Reading the interface of a minibinder and a clostridial DUF4365 protein

The surface that the binder covered was a patch of helix and strand, where hydrophobic side chains lay among polar and charged ones. It belonged to a DUF4365 domain-containing protein from Clostridium. All structures were computed, and every change in binding was a prediction, not a measurement.

Target: MDKNLDNMSTAELGNYAKGFLSDILKNLGVNVIDYKHNEANICVKGKADFFKLKVKSIRKPNTGYIKIKKKDIDTQDNSLFIATILFYRDEISKIFLIPVVDLTGDNDLFRDRDYKGKKSTPEWGLNVTEKNMNILNQYELSKMISKLM

Starting binder, 74 residues: LEKKFNYLAGFAFNIIKILAEFRPALAEEIKRRVKELVAEFKGTPPSNVGRLQEIYNELKRVFKRLAEATKKEL

Backbone model:
């Protein structure tokens, strides 16, 4: 992976990740729509359905935890996905599409964080560890992309 | 040029994973070709801009074939 990703700010990496995923989808004939949505970075028109992707990215090994503010998503929304991109220095990036309805699942990947009595906003967490890659791999883009058609 | 090449190569590897779900033999063939181009690009002196451009143009052709083949399966 290009060393320039290491020098990006968090905001720059997020924009890069969004563009990278959007380009992949467009080149595969996925109907990416130029539509602004407060929950989503990328919107997709399937045959019968409208889908929303909230893009999250991290650089491995620098971080292994992804935060998603609970106010930003509705875990009952079957059309919303967390599109997760892991950037590696010496490996090909990994891309996952996680239905937000799955975030309430009982496994080590998904964390339900309610900071009761604190100023921090409640959040869902993705605990991206080597142990949890078996769970995360079920959501690989290669397995999930047909759901956006 | 190097940034463009690296972006396209990473792009290709991600699409190859998708193609592999439908046409594993073709995906492996294309992956082998992309790996060859990556190695050739890395092994070409930065001063040989003409050769680097040729390698990048070949990657673009391979990528077009890859994207079209994968799109047909989706």
């Amino acid at each position: 992976m290009d060393k320039n990703l290491d020098n990006m700010s968090t905001a720059e990496l997020g924009n890069y990740a969004k563009g990278f995923l959007s380009d992949i989808l467009k080149n595969l004939g996925v109907n990416v729509i130029d539509y602004k949505h407060n929950e989503a970075n990328i919107c997709v028109k399937g045959k019968a359905d409208f889908f929303k992707l909230k893009v999250k990215s991290i650089r491995k090994p620098n971080t292994g935890y992804i935060k998603i503010k609970k106010k930003d998503i509705d875990t009952q929304d079957n059309s919303l996905f967390i599109a997760t991109i892991l950037f590696y220095r010496d490996e090909i990036s990994k891309i996952f599409l996680i239905p937000v309805v799955d975030l309430t699942g009982d496994n080590d990947l998904f964390r339900d964080r309610d900071y009761k009595g604190k100023k921090s906003t409640p959040e869902w967490g993705l605990n991206v560890t080597e142990k949890n890659m078996n769970i995360l791999n079920q959501y690989e883009l290669s397995k999930m992309i047909s759901k956006l058609m | 040029l190097e940034k463009k090449f690296n972006y396209l190569a990473g792009f290709a590897f991600n699409i190859i994973k998708i193609l592999a779900e439908f046409r594993p033999a073709l995906a492996e063939e294309i992956k082998r070709r992309v790996k060859e181009l990556v190695a050739e690009f890395k092994g070409t002196p930065p001063s040989n801009v003409g050769r680097l451009q040729e390698i990048y143009n070949e990657l673009k052709r391979v990528f077009k074939r890859l994207a079209e083949a994968t799109k047909k399966e989706l």

The binder's first helix lay across a helical stretch of the target from Tyr16 to Leu28, a strand carrying Ile92 and Ser93, and a helix carrying Leu141, Ser142 and Ile145. Its third helix and tail gathered around the target's Asn27 and Leu28. Each round made one substitution in the best design so far and was judged against that design.

The first round changed isoleucine 18 to leucine, and predicted affinity fell sharply. In the binder's first helix, Ile18 had rested against the target's Leu141, Ser142 and Ile145, whereas the variant could not be placed with confidence. Since these side chains are isomers, shape may have mattered more than hydrophobicity.

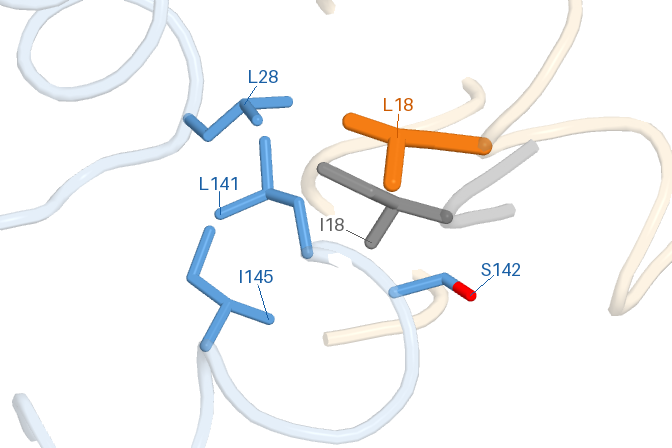
Isoleucine 18 to leucine, with the old side chain in gray, the new one in orange and the target's Leu28, Leu141, Ser142 and Ile145 in blue. In every panel, a dashed line is a polar contact in that particular model; some don't hold up in repeat predictions, and the text doesn't count them.

Per the model, changing threonine 70 to methionine, in the third helix, probably impaired recognition severely. Thr70 had touched the target's Leu28. No reliable arrangement emerged with methionine, whose longer side chain perhaps lacked room.

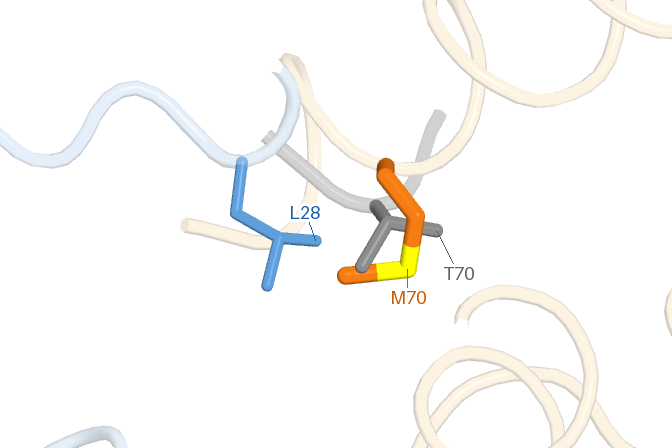
Threonine 70 to methionine, beside the target's Leu28.

If phenylalanine 63 was changed to histidine, binding was likely to be poorer. Phe63, in the third helix, had lain against the target's Asn27, which histidine only grazed. The binder's Ile18 gained contact with Leu28, but Ile18 and Leu74 lost Ile145, and Lys71 lost Leu28. The smaller, more polar ring seemed to support the surrounding packing less well.

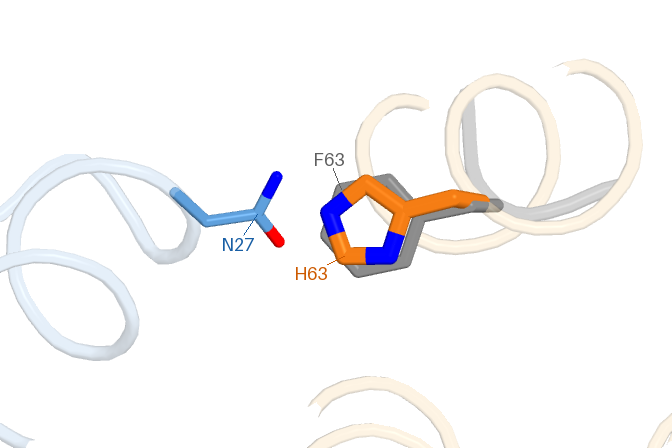
Phenylalanine 63 to histidine, beside the target's Asn27.

Swapping lysine 71 to tyrosine left a much weaker predicted binder. Lys71 had reached from the third helix to the target's Leu28 and Gly29, but the variant had no dependable binding position. A rigid ring may not have fitted where a flexible chain could.

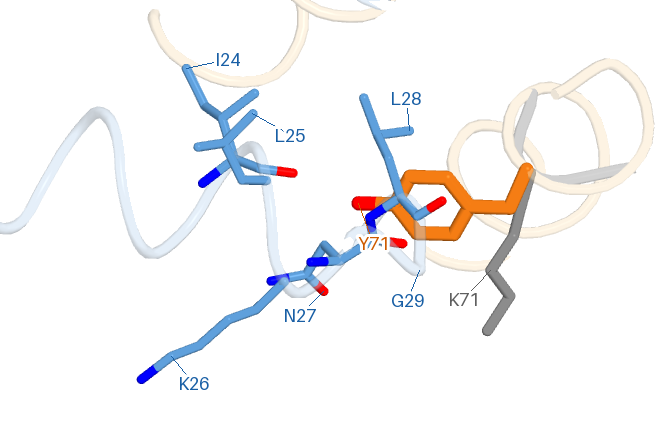
Lysine 71 to tyrosine, laid onto the earlier design's pose, with target residues Ile24 to Gly29.

The binder bearing glutamate 21 to histidine was predicted to engage the target less tightly. Glu21, in the first helix, had touched the target's Ser142. Histidine kept that contact, added a hydrogen bond to it and reached Lys143, so the contacts did not explain the decline. Losing a negative charge near that lysine was one possible cost.

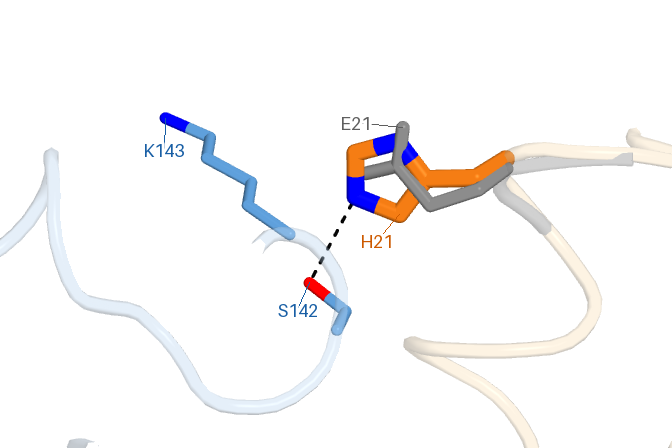
Glutamate 21 to histidine, beside the target's Ser142 and Lys143.

Changing tyrosine 7 to phenylalanine was expected to weaken the complex. Tyr7, in the first helix, had packed against the target's Tyr16 and Phe20 and hydrogen-bonded to Asp23. Without the hydroxyl, only the Tyr16 contact remained. Elsewhere the binder's Lys17 gained Ile92, but Phe11 lost Asn27 and Glu21 approached the like-charged Glu140. The hydroxyl apparently helped hold the ring in place.

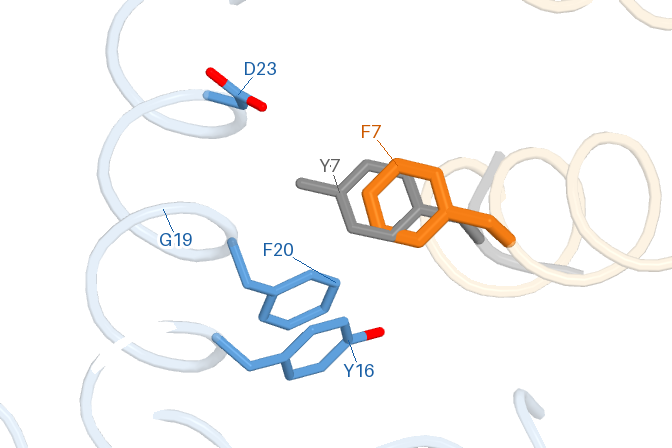
Tyrosine 7 to phenylalanine, with the target's Tyr16, Gly19, Phe20 and Asp23.

Following the substitution of alanine 67 to valine, predicted affinity increased, and this became the best design so far. Ala67, in the third helix, had skimmed the target's Asn27 and Leu28, and valine skimmed only Asn27. The contacts offered no clear explanation, although the added bulk might have steadied local packing.

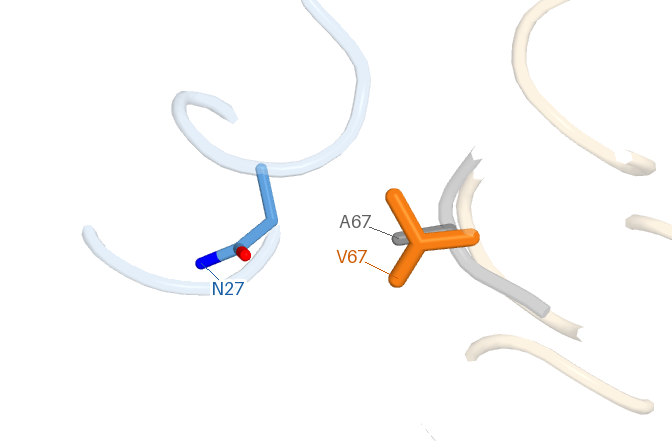
Alanine 67 to valine, beside the target's Asn27.

Lysine 71 to tyrosine was then tried with Val67 present, and per the model it probably impaired recognition greatly. The lysine had been touching the target's Leu28, and the variant again could not be positioned reliably. Val67 had apparently made the ring no easier to accommodate.

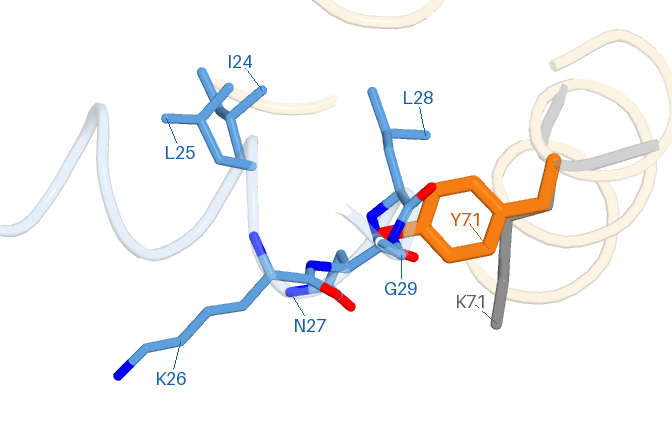
Lysine 71 to tyrosine in the Val67 design, laid onto the earlier pose, with target residues Ile24 to Gly29.

If lysine 71 was changed to arginine, binding was likely to be comparable. Arginine kept the contact with the target's Leu28 and added a hydrogen bond to the backbone of Asn27, while the binder's Asn14 gained Phe20. Either flexible, positive side chain seemed to serve, and Lys71 stayed.

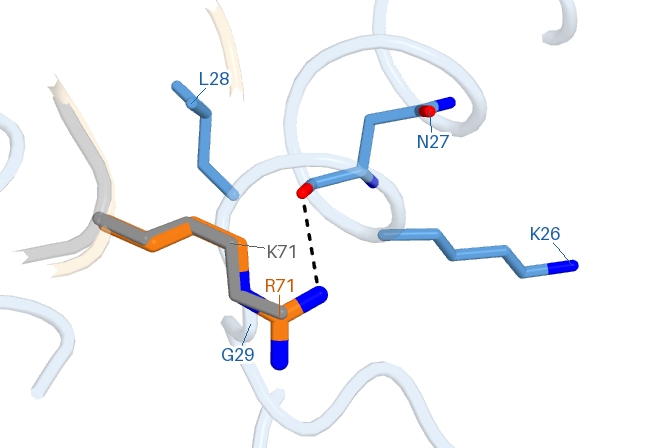
Lysine 71 to arginine, with target residues Lys26 to Gly29.

Swapping isoleucine 18 to leucine in the Val67 design left a far weaker predicted binder. This time leucine could be seen touching the same target residues as isoleucine: Leu141, Ser142 and Ile145. The binder's Leu74 gained Met149, while Glu21 lost a salt bridge it had been making with Lys143. Such modest changes hardly accounted for so large a drop, but both attempts suggested a preference for isoleucine's branching.

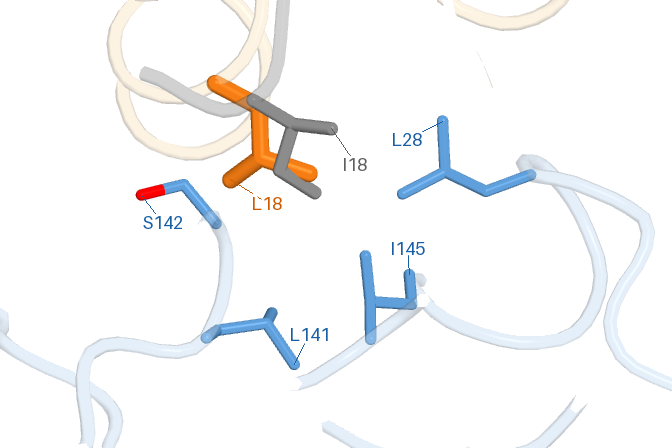
Isoleucine 18 to leucine in the Val67 design, with the target's Leu28, Leu141, Ser142 and Ile145.

The binder bearing leucine 74 to aspartate was predicted to engage the target far less tightly. Leu74, at the end of the binder's tail, had touched the target's Leu28 and Ile145. The variant yielded no trustworthy complex, plausibly because a carboxylate is costly to bury against hydrophobic side chains.

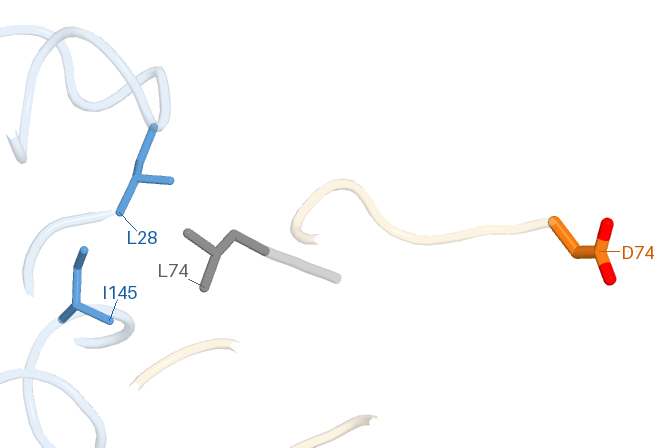
Leucine 74 to aspartate, laid onto the earlier design's pose, with the target's Leu28 and Ile145.

Changing asparagine 14 to phenylalanine was expected to weaken the complex. Asn14, in the first helix, had touched the target's Ile24 and Ile95 and hydrogen-bonded to Ser93. The ring spread further, to Phe20, Ile92 and Leu141, but touched Ser93 without the hydrogen bond. The binder's Ile15 lost Leu28, Ile18 lost Leu141 and Ile145, and Glu21 neared Glu140. The larger residue seemed to gain contacts at its neighbours' expense.

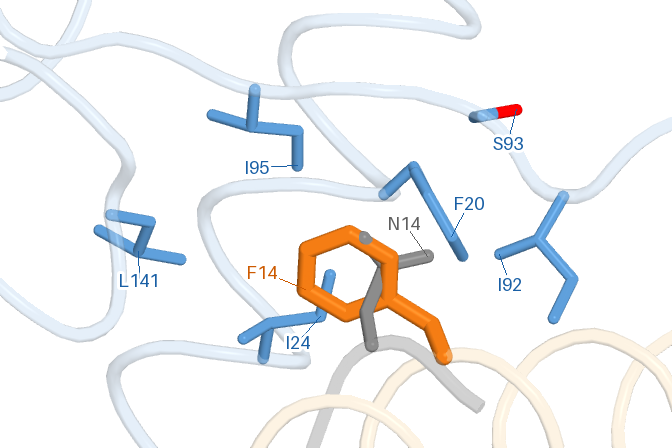
Asparagine 14 to phenylalanine, with the target's Phe20, Ile24, Ile92, Ser93, Ile95 and Leu141.

Following the substitution of leucine 74 to isoleucine, predicted affinity decreased. Isoleucine kept the contact with the target's Leu28 but lost Ile145. Hydrophobic character probably made it less disruptive than aspartate, yet spanning both residues seemed to need leucine's shape.

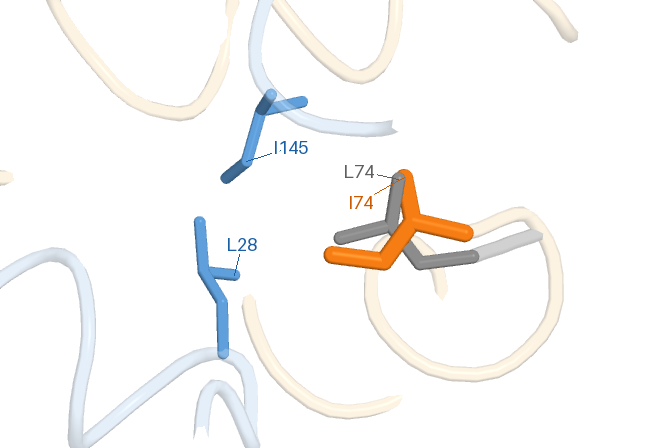
Leucine 74 to isoleucine, with the target's Leu28 and Ile145.

Per the model, changing phenylalanine 11 to arginine probably enhanced recognition greatly, and it joined Val67 in the best design so far. Phe11, in the first helix, had lain against the target's Phe20, Asp23, Ile24 and Asn27. Arginine still packed against Phe20, Asp23 and Ile24, and now hydrogen-bonded to Asn27. The binder's Tyr7 also gained packing against Asp23 and a hydrogen bond to the backbone of Gly19. This mixed surface seemed to suit a long hydrocarbon stem with a polar tip, and positive charge near Asp23 may have helped.

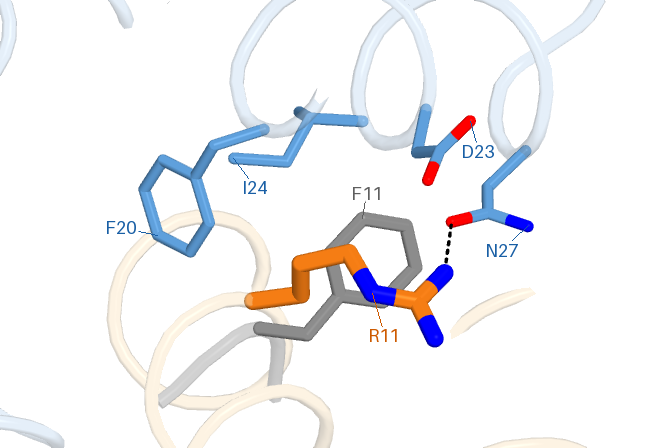
Phenylalanine 11 to arginine, with the target's Phe20, Asp23, Ile24 and Asn27.

If arginine 11 was changed to lysine, binding was likely to be comparable. Lysine kept the packing against the target's Phe20 and Ile24 and the hydrogen bond to Asn27, although it and the binder's Tyr7 no longer packed against Asp23. This suggested that the shared stem and positive tip mattered more than that packing. Arg11 was retained.

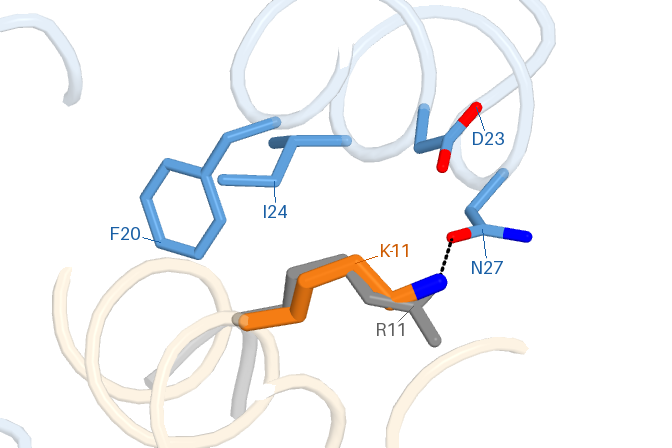
Arginine 11 to lysine, with the target's Phe20, Asp23, Ile24 and Asn27.

Swapping isoleucine 15 to phenylalanine left a much weaker predicted binder. Ile15, in the first helix, had touched the target's Leu28, and the ring added Ile24 and Asn27. However, the binder's Ile18 lost Leu141, Thr70 lost Leu28 and Leu74 lost Ile145. As at position 14, extra bulk appeared to push neighbours off the target.

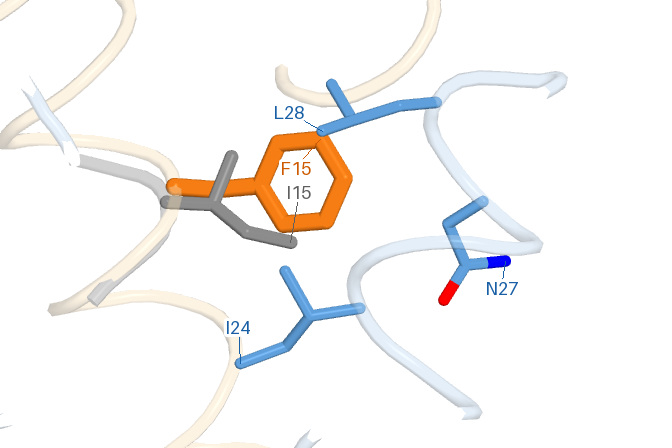
Isoleucine 15 to phenylalanine, with the target's Ile24, Asn27 and Leu28.

The binder bearing alanine 9 to serine was predicted to engage the target about as tightly as the best design so far. Ala9, in the first helix, had only brushed the target's Glu91, and serine made no lasting contact. The position seemed peripheral, and alanine stayed.

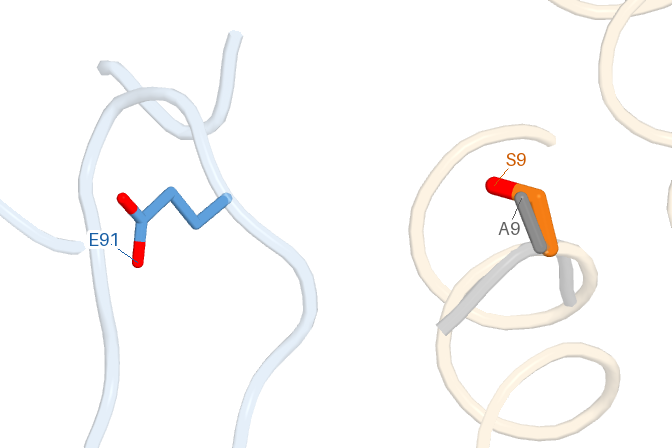
Alanine 9 to serine, near the target's Glu91.

Changing lysine 3 to leucine was expected to leave the complex essentially unchanged. Both side chains, near the binder's N-terminus, touched the target's Asn4, so charge appeared to matter little there. The substitution was not kept.

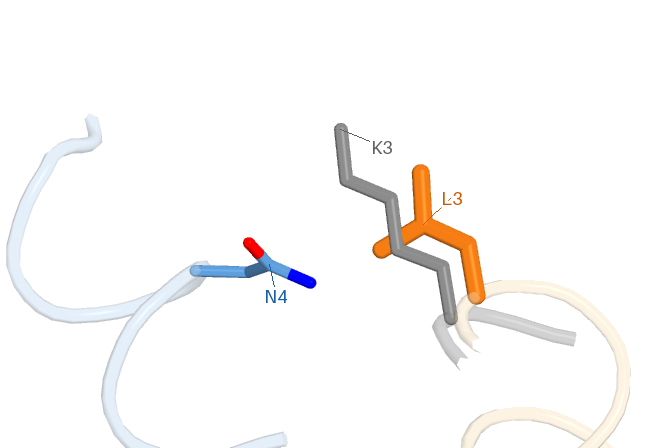
Lysine 3 to leucine, beside the target's Asn4.

The best design overall carried alanine 67 to valine and phenylalanine 11 to arginine. It was predicted to bind far better than the starting design, through a confidently modelled interface.

Final binder: LEKKFNYLAGRAFNIIKILAEFRPALAEEIKRRVKELVAEFKGTPPSNVGRLQEIYNELKRVFKRLVEATKKEL

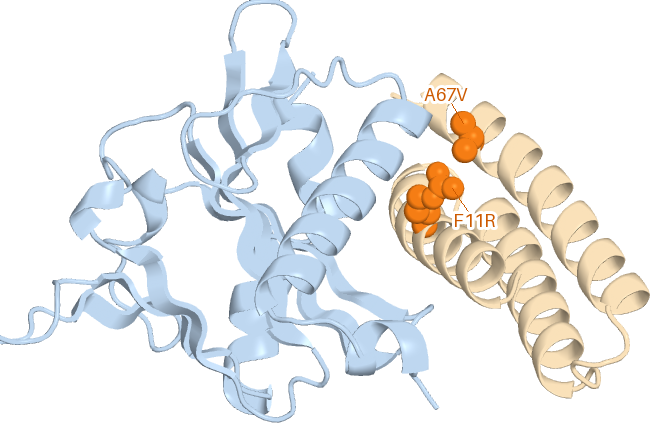
The final complex, with the target in pale blue, the binder in pale orange and the substituted Arg11 and Val67 as orange spheres.

Along the binder's first helix, the predictions favored side chains that combined packing with hydrogen bonding: tyrosine at 7 for the target's Phe20 and Asp23, arginine or lysine at 11 for Phe20, Ile24 and Asn27, and asparagine at 14 for Ser93. They also preferred glutamate to histidine at 21, where it formed a salt bridge with Lys143 in the final model.

Around the target's Leu28 and Ile145, they favored a close fit: isoleucine at binder positions 15 and 18, threonine at 70 and leucine at 74. Beside Asn27 they favored phenylalanine at 63, valine at 67 and a flexible, positive residue at 71. Positions 3 and 9 tolerated the substitutions tried. The changes to avoid, by these predictions, were aromatic rings at 14, 15 and 71, methionine at 70, negative charge at 74, and exchanges between leucine and isoleucine at 18 and 74.